# Walking Through Changes to a Minibinder for MmcQ-like Protein

The target is MmcQ-like protein.

Target sequence: MLTEERFCKLALGFPEAVQSGHFDVTDFRVRGKIFATLRPKDGRAVVKLSPDEQRLLMETAAGQFEPIPGSWGQRGWTRVVLDMADEASVRHAMAMGWRSVAPKTLLQAAP

Starting minibinder sequence: QQQQQLVENMDFFDMQYLMEQQGMQFDFDEDDDMDEHFRRARRFKQRLLRKLRRLNGKSKKNQ

In silico complex, binder last:
Amino acid sequence: MLTEERFCKLALGFPEAVQSGHFDVTDFRVRGKIFATLRPKDGRAVVKLSPDEQRLLMETAAGQFEPIPGSWGQRGWTRVVLDMADEASVRHAMAMGWRSVAPKTLLQAAP
Amino acid sequence: QQQQQLVENMDFFDMQYLMEQQGMQFDFDEDDDMDEHFRRARRFKQRLLRKLRRLNGKSKKNQ
Repeated sequence: MLTEERFCKLALGFPEAVQSGHFDVTDFRVRGKIFATLRPKDGRAVVKLSPDEQRLLMETAAGQFEPIPGSWGQRGWTRVVLDMADEASVRHAMAMGWRSVAPKTLLQAAP
Repeated sequence: QQQQQLVENMDFFDMQYLMEQQGMQFDFDEDDDMDEHFRRARRFKQRLLRKLRRLNGKSKKNQ
């Protein structure tokens, strides 16, 4: 089980991560690109992954990740099932999402 | 009436799924510009809520 508070703290721990929003949903961005979102109203948590990363996480962390329905899920947008998720698995997913959208100069500076 | 409440509670991904079921397509060539996707979904949501309000109670607001 991962709390909404811990989800937010994990996201903000990545280099240059900032909190923003859309609709009534919190999002987390690096240089304007979203890698994670959280809807405080009902705790809906989403991470941006590639389709390959999504498949890998669903296989290795069964029950913690589900695709978003429709074409957004087919492109790798993935729901995190917070009440089933462990922090290490979510940190891994967020790291992949952050790396997929972060600029190359920032990736070179992170060891 | 309950449809209005359901739509009011929808987030971006709920709205996108509904728009997709209505035959709308998304331009993923601009997927880095999520703010444009958010704006389109918000406009769709507002239009749908206006329609539902008209159907649920006769309103004189077209004056």

Every statement here about structure or binding, outcomes included, rests on computational structure prediction and not on measurement.

1. The first mutant carries two changes, D11E and F13W. D11 lies in a binder loop and forms a salt bridge with the target's R44. F13, on the binder's second helix, sits against V46, I68, W72 and W77 of the target, a largely hydrophobic patch. Together the changes are predicted to be helpful, and both are carried forward. E11 keeps the salt bridge and also touches V25 and R39, while W13 covers the same four residues as before. A likely reason is that the longer acid and the larger aromatic ring each offer more contact surface, though the pair cannot be split into separate credits.

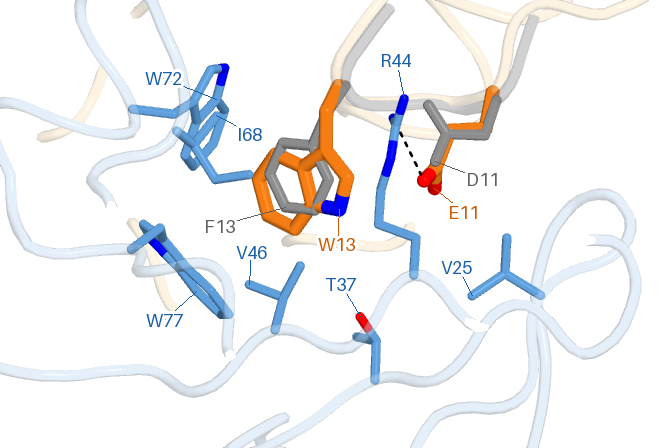
Close-up of D11E and F13W, with the old side chains gray, the new ones orange and the target's residues, including V25, R44, V46 and W72, blue. Only one of the repeated predictions is pictured each time, with dashes for its possible hydrogen bonds; the discussion ignores those that don't recur across predictions.

2. Next come E20L and D32S. E20, on helix 2, uses its side chain to hydrogen-bond with the target's S71, including that residue's backbone. D32, in a loop, forms a salt bridge with the target's K33. The modelled interaction gets weaker, so the best design so far keeps both acids. Neither L20 nor S32 holds a steady contact with the target, and nearby Y17 and M34 lose some of theirs. Leucine cannot hydrogen-bond through its side chain and serine carries no charge, which probably explains the loss, but the two effects cannot be told apart.

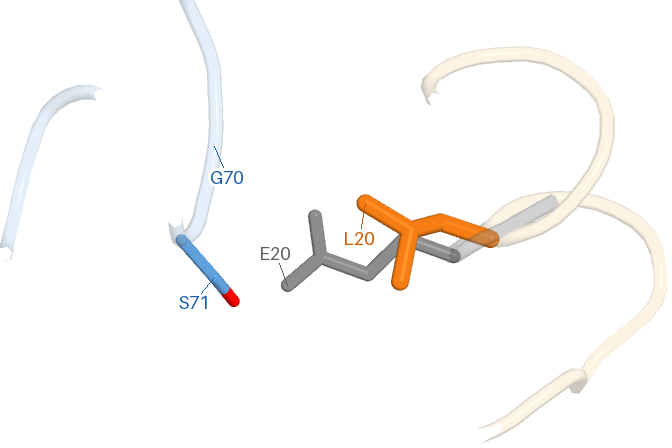
Close-up of E20L beside the target's G70 and S71.

3. This mutant combines F12M and D35N. F12, on helix 2, rests on the target's W72, and D35, on helix 3, forms a salt bridge with the target's R29. The predicted effect is negative, and neither change is kept. M12 leaves W72 for F23 in a target loop, while N35 still reaches R29, now through a hydrogen bond. Asparagine is neutral, so the attraction between opposite charges is gone, and this may contribute. How much of the harm belongs to F12M is left open here.

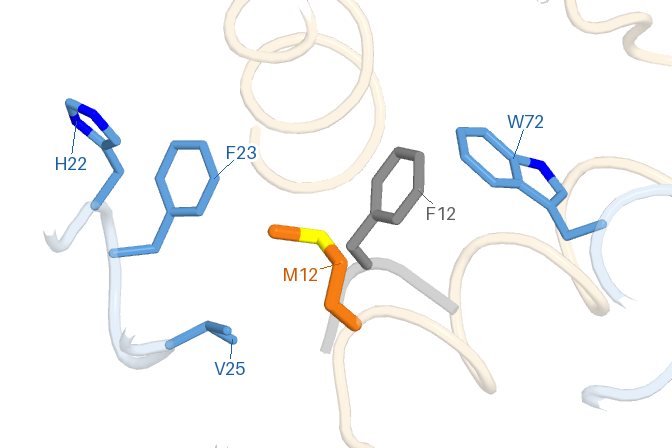
Close-up of F12M, with the target's H22, F23, V25 and W72.

4. Here there is a single change, F38H. F38 is on helix 3, where its ring lies against H22 and I34, both on strands of the target. The change is predicted to be strongly harmful, and F38 stays. The model no longer settles on a trustworthy arrangement of the two proteins, so there are no new contacts to read. Histidine is smaller and more polar than phenylalanine, which may suit the hydrophobic I34 poorly, but that is only an inference.

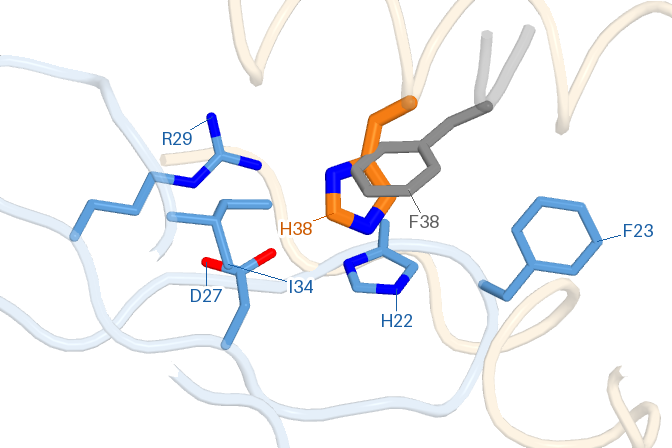
Close-up of F38H, laid onto the earlier design's pose, near the target's H22, F23 and I34.

5. Two helix positions change together, E20G and F38P. E20 hydrogen-bonds with the target's S71, and F38 touches H22 and I34. The modelled interaction becomes far weaker, and the best design so far is unchanged. Again the prediction gives no dependable placement of the binder. Glycine has no side chain with which to reach S71, and proline commonly disrupts helices, so either change could do damage. This mutant cannot say which one matters more.

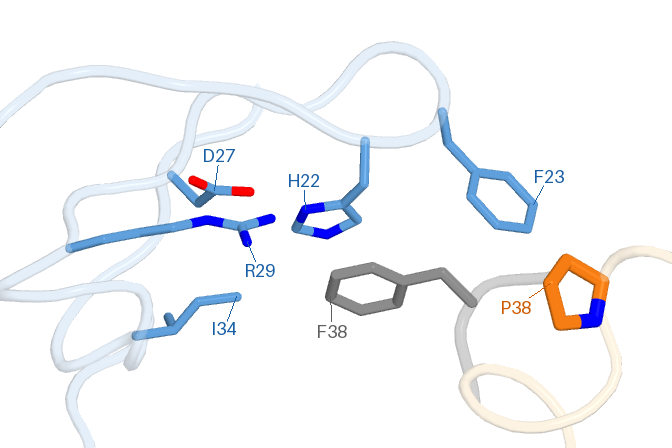
Close-up of F38P, laid onto the earlier design's pose, near the target's H22, F23 and I34.

6. The change is F28L, in a binder loop. F28 sits against S71, W72 and R75 on a target helix, and its backbone also hydrogen-bonds with R75. The prediction hardly moves: the change looks harmless but brings no gain, so F28 remains in the best design so far. L28 keeps every one of those contacts, the backbone hydrogen bond included. Leucine is smaller than phenylalanine and not aromatic, yet still hydrophobic, and that seems to be enough at this spot.

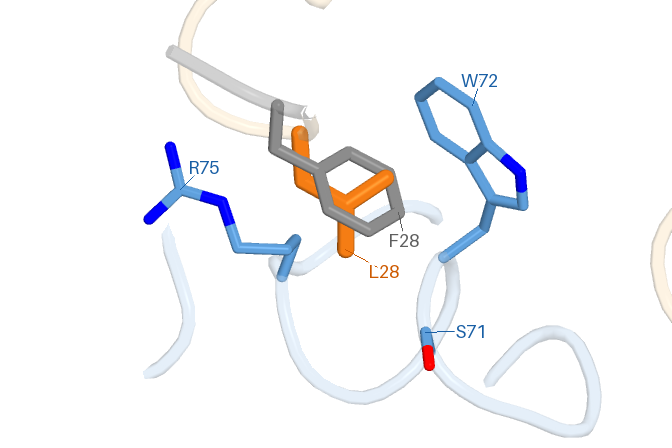
Close-up of F28L against the target's S71, W72 and R75.

7. M10A and R42L are made together. M10, in a loop, has only a marginal contact with the target's R39, while R42, on helix 3, lies against the target's F23. The pair is predicted to be harmless, with no clear gain, and is not adopted. A10 stays at the margin, and L42 still covers F23, although Y17 loses its contact with the target's G70. Contact with an aromatic ring such as F23 does not require a charge, which may be why leucine can stand in for arginine.

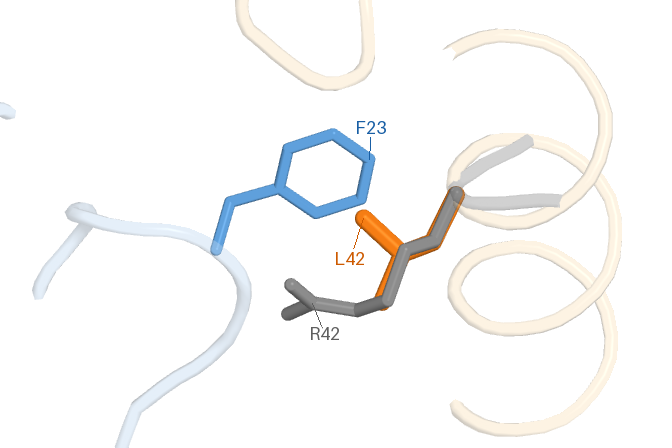
Close-up of R42L at the target's F23.

8. This mutant pairs E11L with E20I. E11 forms a salt bridge with the target's R44 and also touches V25 and R39. E20 hydrogen-bonds with S71. The predicted effect is strongly negative, and both glutamates stay. No reliable pose comes out of the model, so the fate of the individual contacts is unknown. Two acids have been exchanged for hydrophobic side chains that can neither pair with an arginine nor hydrogen-bond with a serine. That is a plausible cause, with the blame shared between two positions.

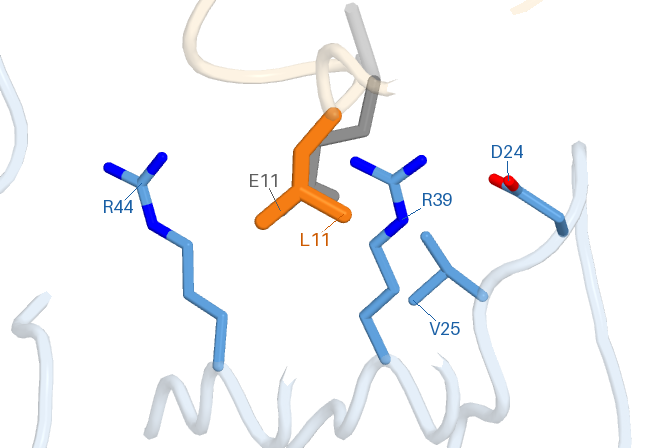
Close-up of E11L near the target's D24, V25, R39 and R44.

9. F12I and R42Q come next. F12 rests on the target's W72, and R42 lies against F23. Little changes in the predicted interaction, and the best design so far carries on without either change. I12 has no steady contact with the target, whereas Q42 still touches F23. Elsewhere, E11 loses V25 and M34 loses I34. The contacts do not explain why these losses cost so little. What can be said is that isoleucine at position 12 is tolerated in this combination.

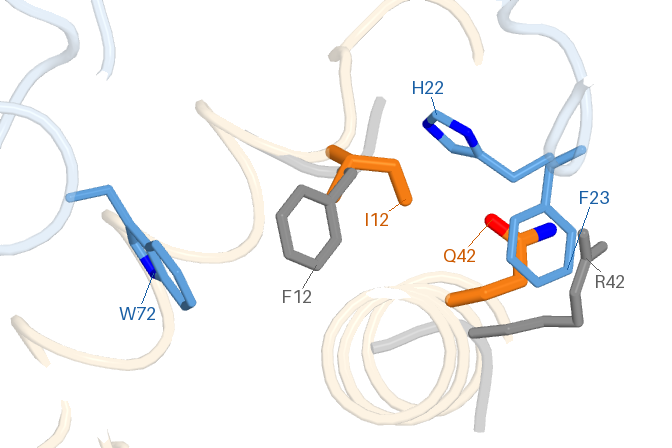
Close-up of F12I and R42Q, with the target's H22, F23 and W72.

10. E11H changes one residue. E11 pairs with the target's R44 through a salt bridge and touches V25 and R39 as well. The modelled interaction gets weaker, and E11 is retained. H11 still lies against R39 and R44, but the salt bridge and the contact with V25 are gone. F12 also moves from W72 to F23, and F38 gains F23. Histidine has no negative charge to offer two arginines, which is the likeliest reason, and here the effect belongs to position 11 alone.

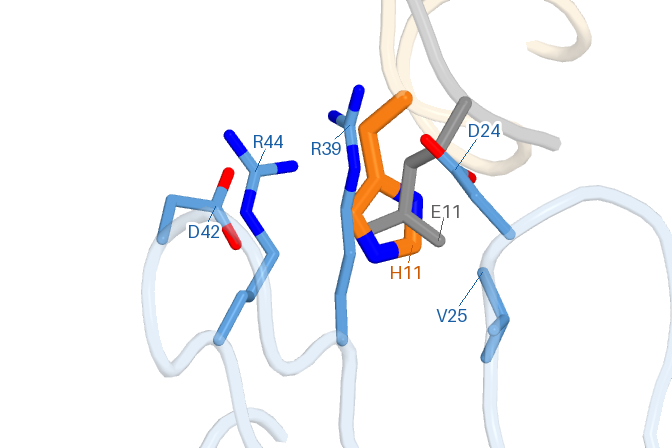
Close-up of E11H, with the target's V25, R39 and R44.

11. Two acids are replaced in this mutant, E11F and D32M. E11 holds the salt bridge with the target's R44, and D32 holds one with K33. The changes are predicted to be harmful as a pair, so neither is carried forward. F11 touches V25, R39, R44 and also V46, a broader set than E11 has. M32 is left with a slight contact at W72, and F12 loses W72. More contact evidently does not make up for what is lost, perhaps because both salt bridges disappear.

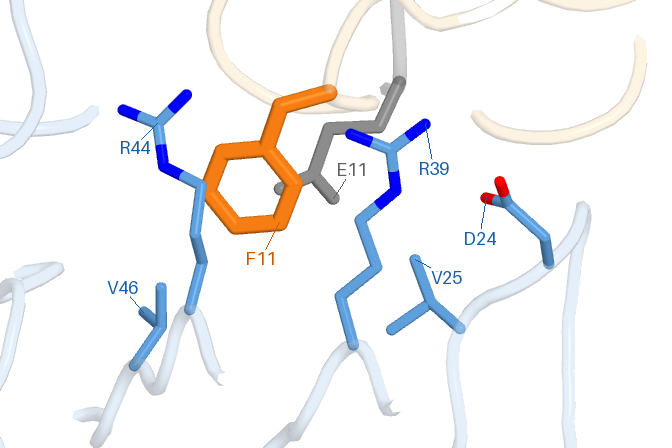
Close-up of E11F among the target's V25, R39, R44 and V46.

12. The change is F12T, on helix 2, where F12 rests on the target's W72. The predicted effect is negative, and phenylalanine keeps its place. T12 touches H22 instead of W72, F38 gains a contact with F23, and E11 loses V25. Threonine is smaller than phenylalanine and more polar, so it probably makes a poorer partner for a large aromatic residue. Isoleucine, which is hydrophobic, was tolerated here alongside R42Q.

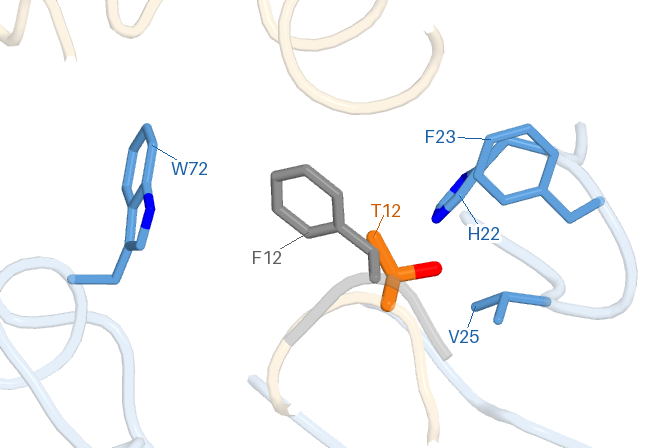
Close-up of F12T, with the target's H22, F23 and W72.

13. In this mutant the change is Q16H. Q16, also on helix 2, sits against the target's W72. The prediction stays about level, so the change counts as harmless, and the best design so far keeps Q16. H16 still covers W72 and adds a hydrogen bond to it. On paper that is a gain, yet the predicted interaction is no stronger. The contacts alone do not say what offsets the new bond.

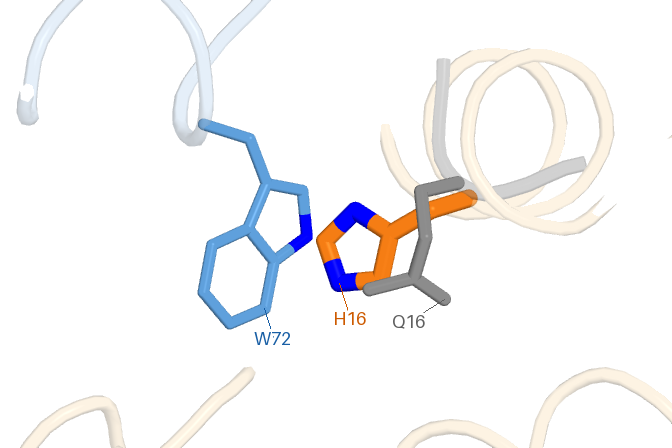
Close-up of Q16H at the target's W72.

14. F12Y and E20Q are combined. F12 rests on the target's W72, and E20 hydrogen-bonds with S71. The modelled interaction becomes much weaker, and neither change is taken up. No trustworthy pose is predicted, so there are no contacts to compare. Both replacements look mild: tyrosine is phenylalanine plus a hydroxyl group, and glutamine is close to glutamate in size but lacks its charge. Either the added polarity or the missing charge could be at fault.

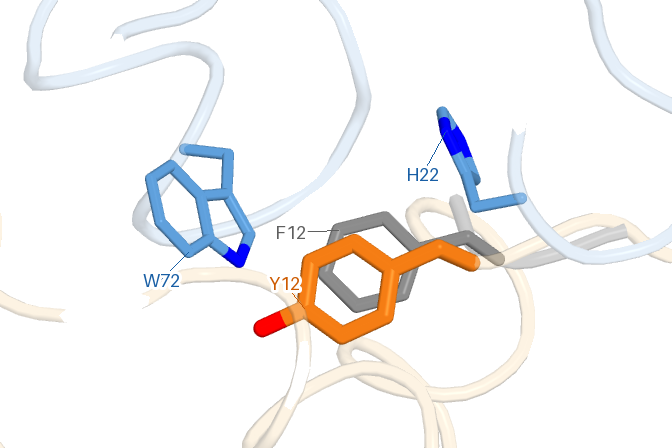
Close-up of F12Y near the target's H22 and W72.

15. E20T stands alone, which makes it informative. E20 uses its side chain to hydrogen-bond with the target's S71, including its backbone. The change is predicted to be harmful, and glutamate stays. T20 has no steady contact with the target, while A41 and K45 on helix 3 both gain F23. Threonine can hydrogen-bond, but it is shorter than glutamate and uncharged, so it may simply fail to reach S71. The new contacts at F23 do not make up the difference.

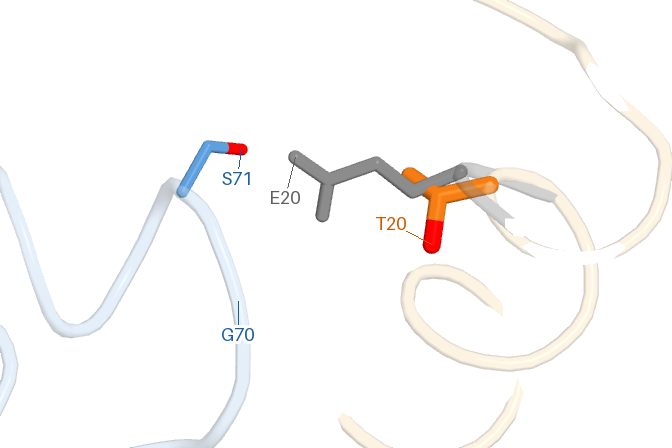
Close-up of E20T beside the target's G70 and S71.

16. D14Q and F26V are introduced together. D14, on helix 2, forms a salt bridge with the target's R44, and F26, in a loop, makes only light contact with W72. The modelled interaction gets weaker, and both original residues remain. Q14 has no more than a faint contact with R39, though V26 does sit against W72. E11 loses V25, and E20 loses part of its contact with S71. The missing salt bridge is a reasonable suspect, because glutamine is neutral, but F26V cannot be cleared.

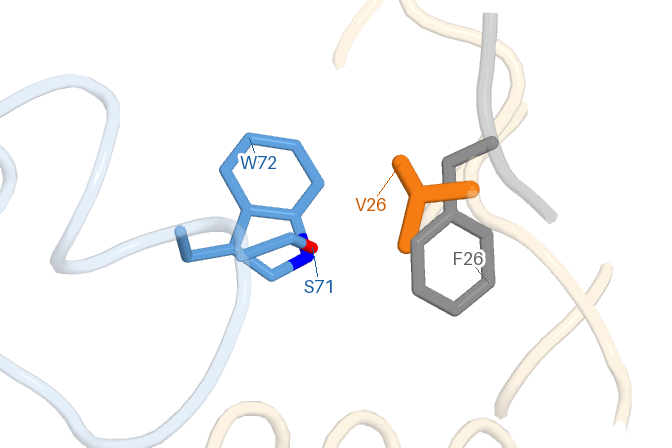
Close-up of F26V, with the target's S71 and W72.

17. Q16S returns to position 16, where Q16 lies against the target's W72. The predicted effect is positive, and S16 becomes part of the best design so far. The serine hydrogen-bonds with W72 but no longer covers it as glutamine did. The hydrogen bond cannot be the whole story, since H16 formed one too without any gain. Serine is much smaller than glutamine or histidine, so compactness may be what helps.

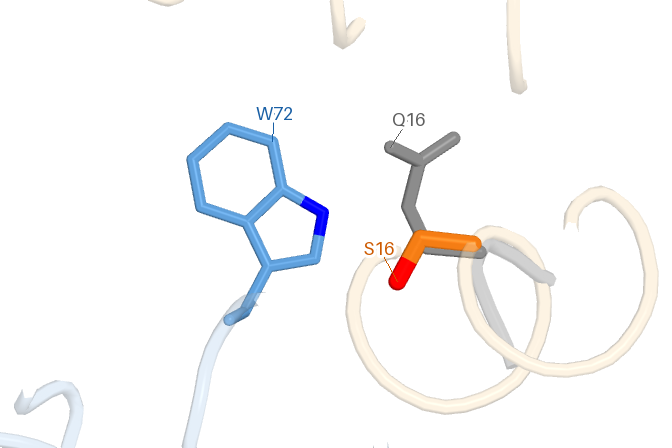
Close-up of Q16S at the target's W72.

18. F26I and F38H are now made on the design carrying S16. F26 sits against the target's W72, and F38 touches H22 and I34. The pair is predicted to be helpful, and both changes are carried forward. I26 keeps W72, H38 keeps H22 but gives up I34, and F12 and A41 both gain F23. Alone, on an earlier design, F38H was strongly harmful. F26I, S16 or both may make histidine acceptable, but the contacts do not settle which.

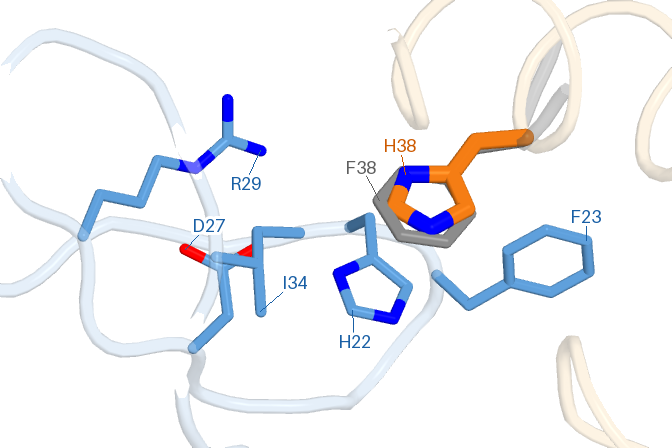
Close-up of F38H, with the target's H22, F23 and I34.

19. The last mutant is F12M. In the best design so far, F12 touches both F23 and W72 of the target. The change is predicted to be strongly harmful, so F12 stays. The model finds no arrangement it can support, and the new contacts remain unknown. Methionine is hydrophobic but not aromatic, which may matter between two aromatic residues. That cannot be a general rule, however, because isoleucine was tolerated earlier in different company.

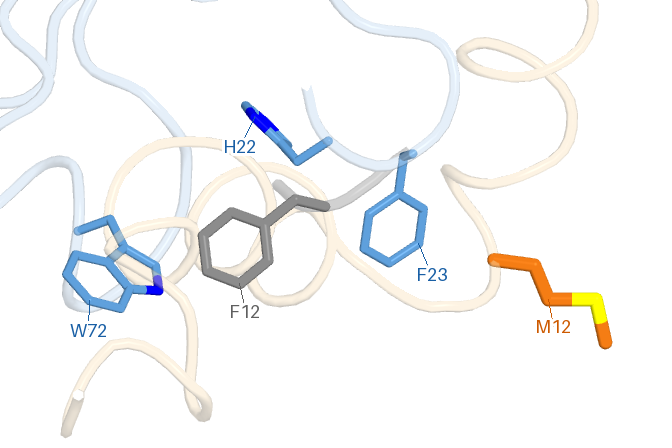
Close-up of F12M, laid onto the earlier design's pose, near the target's H22, F23 and W72.

The overall best is therefore the design from mutant 18, which carries D11E, F13W, Q16S, F26I and F38H. Its predicted interaction is much stronger than that of the starting design.

Final minibinder sequence: QQQQQLVENMEFWDMSYLMEQQGMQIDFDEDDDMDEHHRRARRFKQRLLRKLRRLNGKSKKNQ

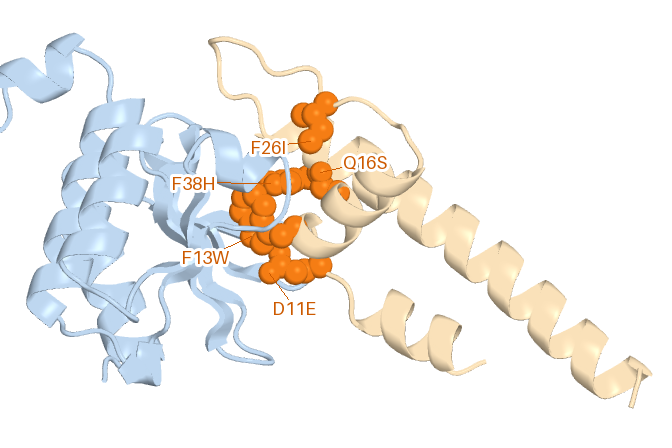
The whole final complex, with the target pale blue, the binder pale orange and the side chains that differ from the start shown as orange spheres.

What does this target want from a binder? The predictions favor a hydrophobic surface against the target's W72, with acids placed to meet the residues around it. W13 covers W72 together with V46, I68 and W77, and a large aromatic fits there, although its benefit was seen only alongside D11E. F28 and I26 also meet W72. Position 28 accepts leucine as well as phenylalanine, while the gain with isoleucine at 26 came together with F38H.

Position 20 calls for glutamate, which reaches S71. All five replacements fell in harmful mutants, and threonine shows the harm without a second change. Position 11 also favors glutamate, facing the target's R39 and R44. Histidine alone weakens the prediction, and leucine and phenylalanine appeared only in harmful pairs. Acids at 14, 32 and 35 meet basic target residues too, and it looks prudent to keep them, though each was changed only in company.

Position 12 is best left as phenylalanine. Threonine and methionine are each harmful alone, tyrosine failed alongside E20Q, and isoleucine was harmless with R42Q. Position 16 favors a small serine over glutamine or histidine. Position 42 is forgiving, since leucine and glutamine both keep contact with F23 in harmless pairs.

Position 38 teaches caution. Histidine there is harmful in one design and part of a helpful pair in another, so a verdict on a change belongs to the design in which it was made. Above all, the predictions advise against trading the acids at 11 and 20 for neutral or hydrophobic side chains, even when the replacement touches more of the target.